Shaping a minibinder for a DUF3010 domain-containing protein

A proline sits in a loop of our target, a DUF3010 domain-containing protein, with an isoleucine beside it. Together they offer a small hydrophobic patch in a site that also includes an exposed strand, helical tyrosines and many acidic side chains. We follow variants of an 83-residue minibinder against this site, each made from the running best and compared with it. All structures and effects on binding described here come from a structure prediction model, not from laboratory measurement.

Target sequence: MRTCGVEIKGSEALICVLAKENDVFDIRDVRQTRFVLPKNDDADTIRKFQFDFAKLMQDYQVDTIAIKERQQKGKFAGSPQGFKIEAALQLINDLRVVLLNPTAMKEQLKKNPLPIDFEDTGLKKFQETAFVTAYIELTHRTYNKV

Starting binder: HLTKKEKIELHAERLVEGLKIAKEQGKKPAFGLKIKKKDFDKIIKNLEKEFEKKKDEIRAGKLTISELDRIAVEVIKEVKKSN

Modelled complex:
């Protein structure tokens, strides 16, 4: 099983790909960890963004995209560009895409704490939220499937 | 088919087997950690010792999958630190 965790921040998708193979949890090194939606976000630009993202998912055999959900209203609401990114990812064919509610994520981490401290992972700091998001979804699928 | 207790016990066995497979294939099991080929035997031996010490808790289903993974992470970190 391979899960791509996504944090959408401004006009970027920031990612971390996690796998569980031979029951050993692994962080996958991927060629691209930031995906930017340009300000000129006409339909062809959005299609290219979606295609590039989907191609990376295919190349690294990702079966699930897990996106940390953002607020639609209020001071901390996600950007319009970010919601365009979210929609583009949700529409990728033949991929399971889930939104994870931050409150539910917090509760899930209490039940299944990270087995490694983030500073030991070798991931870049901007990937931390994506890593946690992927871990929560991968853990949920692993334990609930059995 | 498998109970929760059986899944947890099996997971501990599979962690050890997964490290043995990674050693043979030259792959690095990750947990986000890189393992030098020379360290695998010590990591596997130390993990087996830790799971033997906790065998009653594992068989009773008193440890979670995440706690078993944390034990493996700490064993790897300890061996890396001692080199």
């Amino acid at each position: 099983m391979r899960t791509c965790g996504v944090e959408i921040k401004g006009s970027e998708a920031l990612i971390c790909v996690l796998a569980k193979e031979n029951d050993v949890f692994d962080i996958r090194d991927v060629r691209q960890t930031r995906f930017v939606l340009p300000k000129n976000d006409d339909a062809d630009t959005i299609r290219k963004f979606q295609f590039d993202f989907a191609k990376l998912m295919q190349d690294y055999q990702v079966d699930t995209i897990a996106i940390k959900e953002r607020q639609q209203k209020g001071k901390f609401a996600g950007s319009p560009q970010g919601f365009k990114i979210e929609a583009a990812l949700q529409l990728i064919n033949d991929l399971r895409v889930v939104l994870l509610n931050p409150t539910a994520m917090k509760e899930q981490l209490k039940k299944n704490p990270l087995p490694i401290d983030f500073e030991d992972t070798g991931l870049k700091k901007f990937q931390e939220t994506a890593f946690v998001t992927a871990y929560i979804e991968l853990t949920h699928r692993t334990y609930n499937k059995v | 088919h498998l109970t929760k207790k059986e899944k947890i016990e099996l997971h501990a066995e599979r962690l050890v087997e997964g490290l043995k497979i990674a050693k043979e294939q030259g792959k690095k099991p990750a947990f986000g950690l890189k393992i030098k080929k020379k360290d695998f035997d010590k990591i596997i031996k130390n993990l087996e010792k830790e799971f033997e010490k906790k065998k009653d808790e594992i068989r009773a289903g008193k440890l979670t999958i995440s706690e078993l993974d944390r034990i493996a992470v700490e064993v790897i970190k300890e061996v890396k630190k001692s080199n």

The starting binder lays its third helix across that patch, target Pro115 and Ile116. Its first helix meets target Asp23, and the loop that follows pairs with the target's strand at Phe25.

Design 1 combines R14E and I21F in the first helix with V73E in the third. Binder Arg14 forms a salt bridge with target Asp23, Ile21 grazes target Asn22, and Val73 rests on target Ile116. Predicted affinity decreases sharply, and no reliable pose emerges. New negative charges probably suit this acidic surface poorly, though the mutations cannot be judged separately.

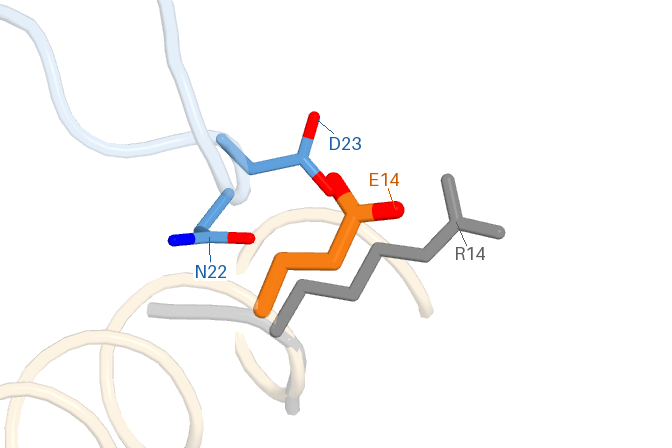
R14E laid onto the earlier pose near target Asn22 and Asp23, with the old side chain gray, the new one orange and target residues blue. These views use one predicted model apiece and draw its polar contacts as dashes; a bond that most other predictions lack is treated as absent in the text.

Design 2 makes D69L in the third helix, where the aspartate lies against target Pro115. It is a better predicted binder and becomes the running best. The leucine keeps that contact and reaches target Phe25, so added hydrophobic packing may explain the gain.

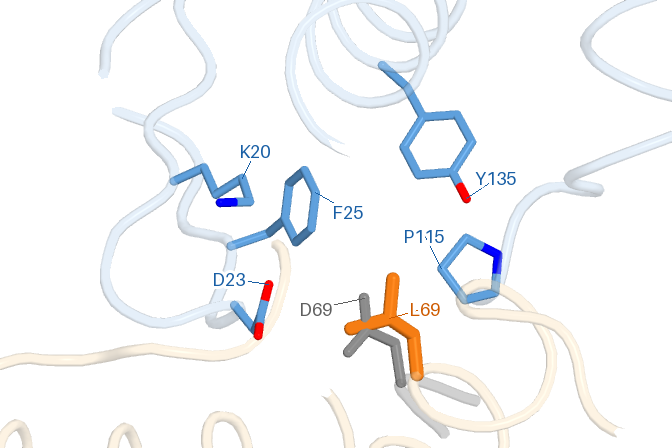
D69L with target Phe25 and Pro115.

Design 3 tries I65Y, changing a third-helix isoleucine that leans on target Tyr143. The calculation disfavors it. The tyrosine adds contacts with target Phe25 and Thr142, but neighboring binder Ser66 loses its hydrogen bond to target Tyr135. Fitting the large ring may disturb more than it contributes.

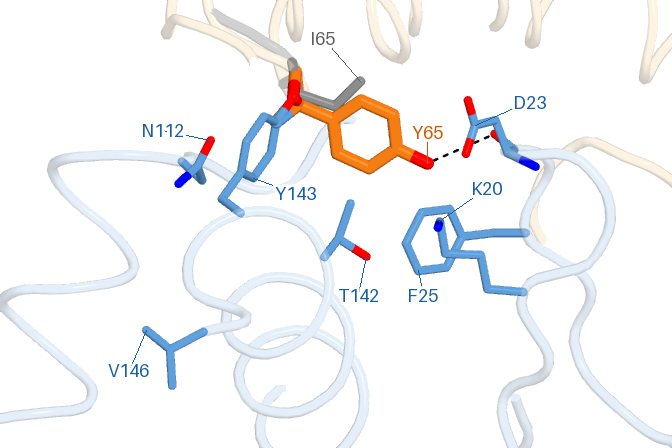
I65Y among target Phe25, Thr142 and Tyr143.

Design 4 pairs P29K with I65H. The binder's loop proline touches target Val24, and the isoleucine touches target Tyr143. Predicted affinity increases, and both mutations join the running best. Binder Lys29 forms a salt bridge with target Asp26 and a hydrogen bond to the backbone of target Ile27, while His65 stays on Tyr143. Charge pairing is a plausible reason, but either mutation could be responsible.

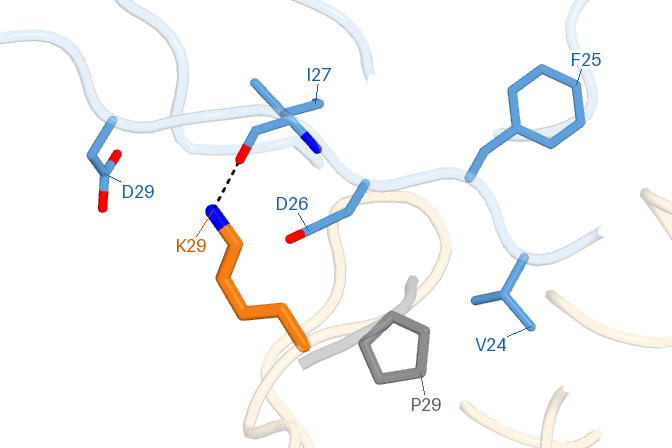
P29K beside target Val24, Asp26 and Ile27.

Design 5 brings K27N, F31A and L69F. In the binder's loop, Lys27 pairs with target Glu21 and Phe31 covers target Val24 and Phe25, while helical Leu69 meets target Phe25 and Pro115. The result is a poorer predicted binder. Binder Asn27 has no lasting contact, and Ala31 keeps only the backbone hydrogen bond to Phe25. Although Phe69 extends to Val24, that apparently cannot offset the loop's losses.

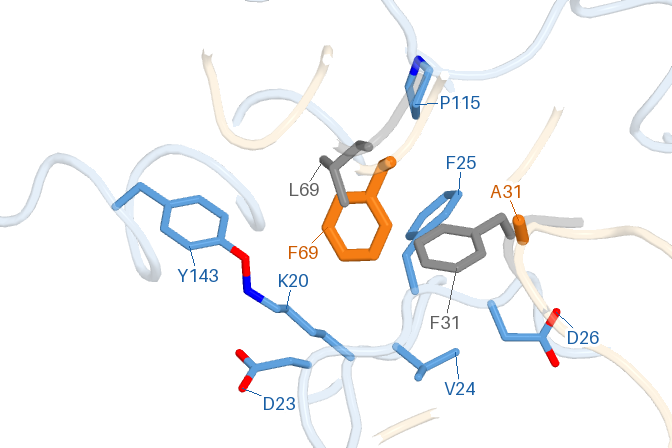
L69F and F31A around target Val24, Phe25 and Pro115.

Design 6 makes V73I, enlarging a valine that now touches both target Pro115 and Ile116. The mutation is predicted to be deleterious. Isoleucine keeps the same partners, but binder Arg70 loses its hydrogen bond to the Pro115 backbone and its contact with Ile116. The extra bulk may crowd the arginine.

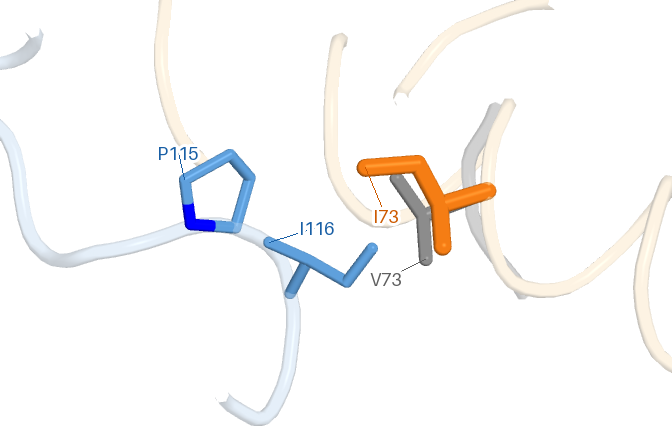
V73I against target Pro115 and Ile116.

Design 7 combines K54Y and R70K. Binder Lys54, in the second helix, has no regular target partner. Arg70, in the third, hydrogen-bonds to the target backbone at Leu114 and Pro115, lies along Pro115 and Ile116, and pairs with Asp117. Predicted affinity decreases. Binder Tyr54 remains off the interface, and Lys70 retains only packing against Pro115. This suggests that positive charge alone cannot replace arginine's branched hydrogen-bonding tip.

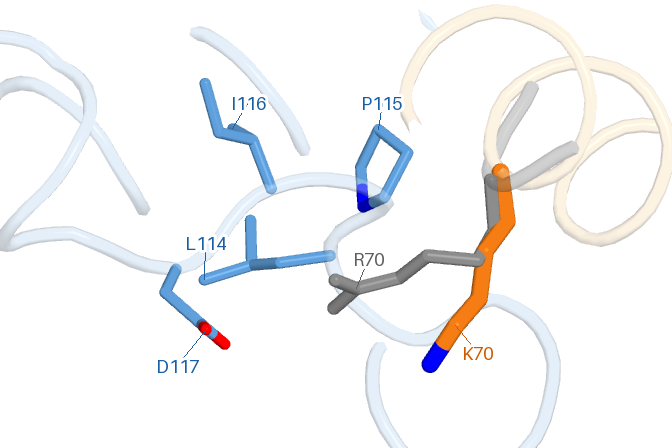
R70K along the target loop from Leu114 to Asp117.

Design 8 carries G18A and H65I. The first-helix glycine just brushes target Asn22 and Val24, and the histidine sits on target Tyr143. This pair is strongly disfavored by the calculation, which cannot place the binder with confidence. Since earlier designs dock with Ile65, a lack of room at position 18 is a reasonable but unproven explanation.

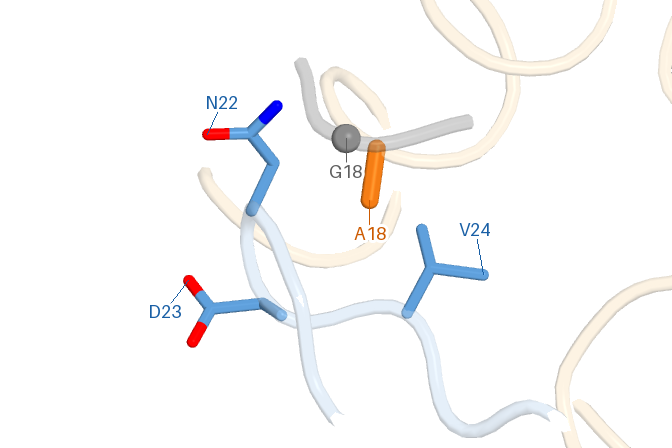
G18A near target Asn22, Asp23 and Val24.

Design 9 makes E9S at a first-helix position with no persistent target contact. Predicted affinity is essentially unchanged, and the running best stays. The serine finds no partner either, which probably explains the indifference.

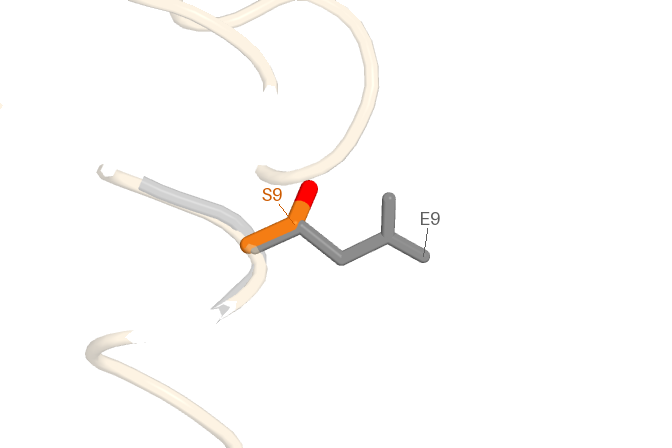
E9S, with no target residue close enough to draw.

Design 10 introduces G18R, K29R and F31M. Binder Gly18 skims target Asn22 and Val24, Lys29 holds target Asp26 and Ile27, and Phe31 lies over target Val24 and Phe25. It is a far poorer predicted binder, with no dependable pose to inspect. Crowding at position 18 would again fit, but the loop mutations may also contribute.

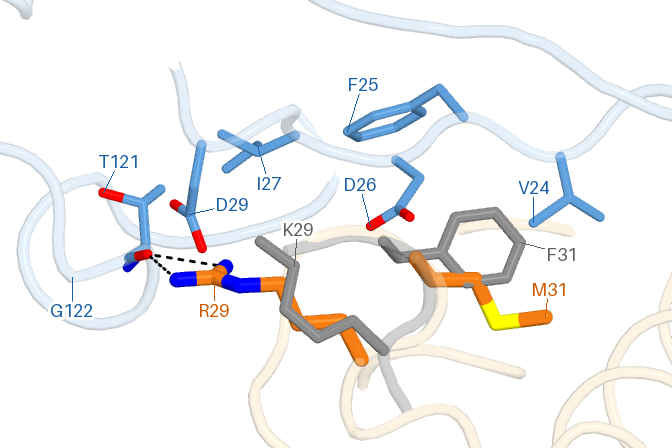
F31M and K29R along target Val24, Phe25, Asp26 and Ile27.

Design 11 pairs A30V with R59K. The binder's loop alanine lightly touches target Val24 through Asp26, while its second-helix arginine has no stable contact. The pair is predicted to be neutral and is not kept. Binder Val30 settles against target Val24 and Lys59 stays unengaged, so the added packing seems to be worth little.

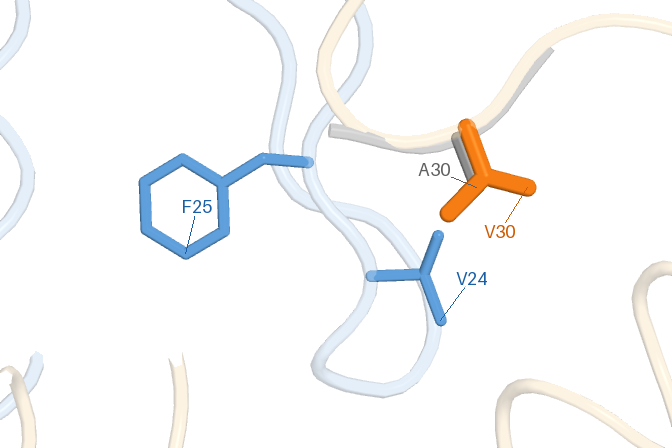
A30V beside target Val24 and Phe25.

Design 12 makes V73E alone, replacing the valine over target Pro115 and Ile116. Predicted affinity decreases steeply, and the binder has no convincing placement. The likely cost is forcing a charged group, which prefers water, onto a hydrophobic patch near acidic residues. This mutation could also account for the outcome of design 1.

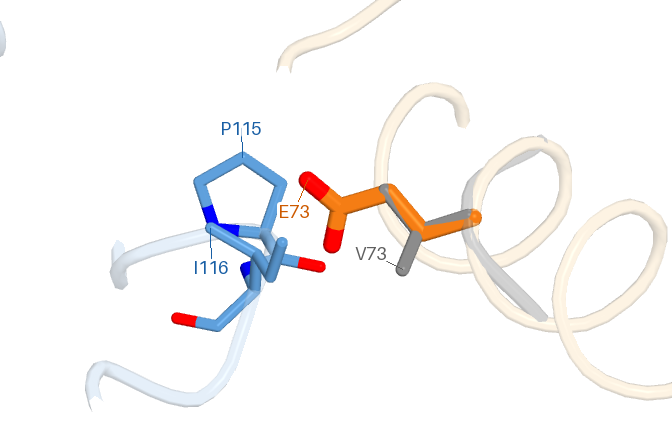
V73E laid onto the earlier pose at target Pro115 and Ile116.

Design 13 combines R59E, L69D and V75A. Binder Leu69 touches target Phe25 and Pro115, whereas Arg59 and third-helix Val75 make no sustained target contact. The calculation strongly favors this design, making it the running best. The restored Asp69 touches Pro115 and now hydrogen-bonds to target Tyr143, while Glu59 and Ala75 stay off the interface. Elsewhere, binder His11 regains a hydrogen bond to target Asp23, and binder Lys27 pairs with target Asp26.

Yet leucine is preferred to aspartate in design 2. Perhaps the arrival of nearby binder His65 changes what suits position 69, or the other two mutations adjust how the helices sit. No single mutation can take the credit.

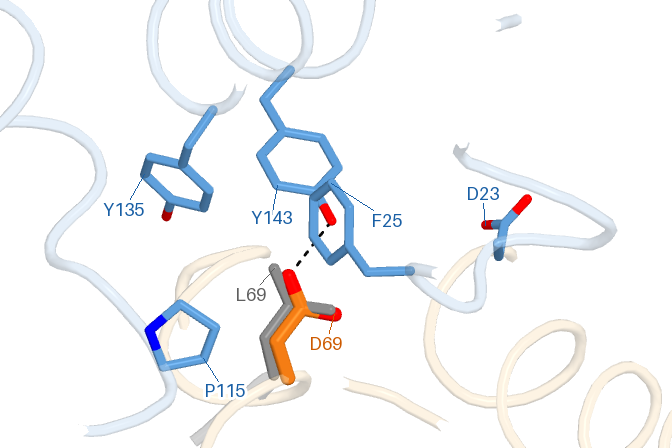
L69D among target Phe25, Pro115 and Tyr143.

Design 14 tries R14Y, where the arginine now rests against target Asp23 without a salt bridge. It is a comparable predicted binder and is not carried forward. Tyrosine makes the same contact, suggesting that positive charge is dispensable here.

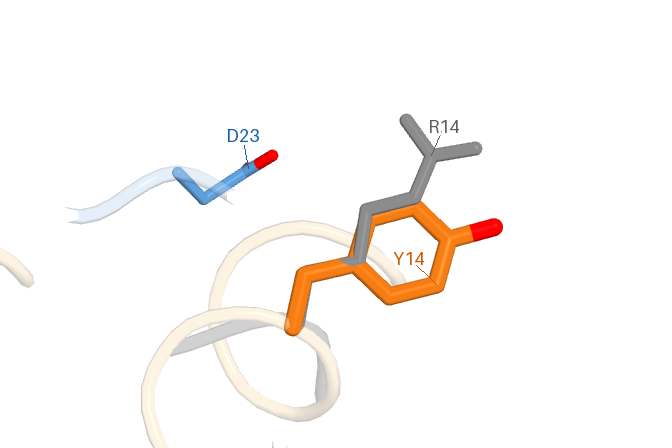
R14Y next to target Asp23.

Design 15 makes D69Y and R70V. Both original residues touch target Pro115, with the aspartate bonding to target Tyr143 and the arginine to the backbone of target Leu114. The combination is predicted to be highly deleterious. Binder Tyr69 gains packing on target Phe25 and Tyr143 and bonds to the backbone of target Asp23, while Val70 only touches Pro115. The original hydrogen bonds vanish and binder Val73 leaves target Ile116, losses that probably outweigh the ring's new contacts.

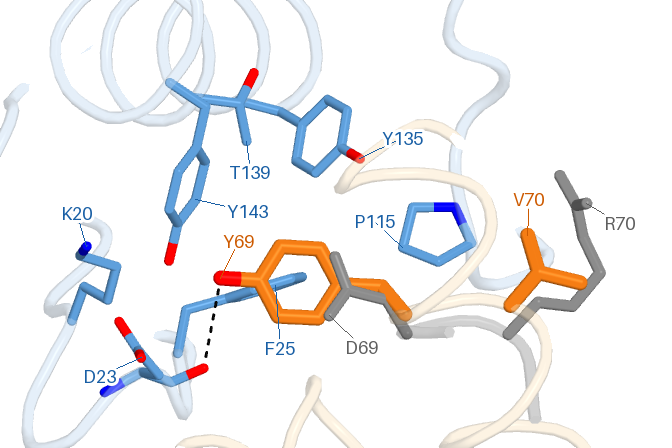
D69Y and R70V with target Asp23, Phe25, Pro115 and Tyr143.

Design 16 makes K7I, replacing a first-helix lysine that hydrogen-bonds to the backbone of target Lys145. Predicted affinity holds about level, and the running best is retained. Isoleucine loses that contact, while binder Ser66 picks up a hydrogen bond to the backbone of target Pro113. These changes may cancel, or a bond so near the target's terminus may matter little.

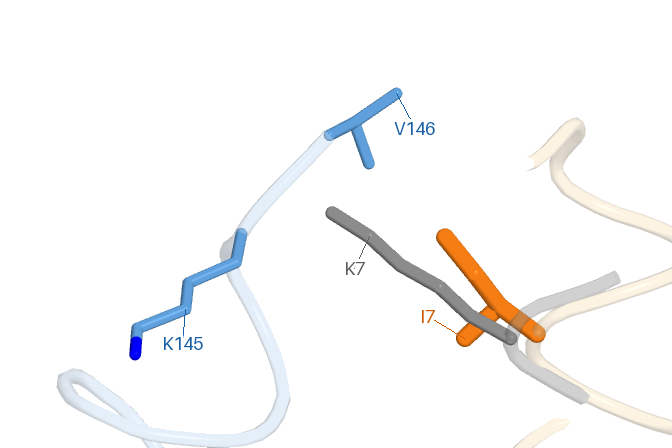
K7I near target Lys145 and Val146.

The overall best is design 13, a far better predicted binder than the start. It carries P29K, R59E, I65H and V75A, with position 69 back at its original aspartate.

Final binder: HLTKKEKIELHAERLVEGLKIAKEQGKKKAFGLKIKKKDFDKIIKNLEKEFEKKKDEIEAGKLTHSELDRIAVEAIKEVKKSN

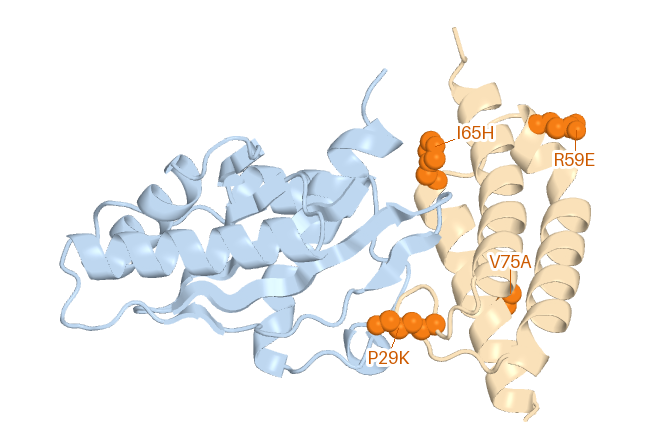
The final complex, with the target pale blue, the binder pale orange and side chains that differ from the start as orange spheres.

Against this target, the predictions favor a close fit over Pro115 and Ile116. Binder position 73 does best with compact, hydrophobic valine, as isoleucine is disfavored and glutamate much more so. Arginine appears preferred at 70, where it reaches the target's backbone. Around target Tyr143, the favored combination has histidine at 65 and aspartate at 69, although the choice at 69 may depend on its neighbors.

Along the target's strand, the favored binder uses Phe31 to cover target Val24 and Phe25, with lysines at 27 and 29 meeting the surrounding acids. Binder positions 7, 9, 14 and 30 allow some variation. Designs that replace binder Gly18 or put large aromatic rings at 65 or 69 all lose predicted affinity, so these changes are best avoided, though most of that evidence comes from combined mutations.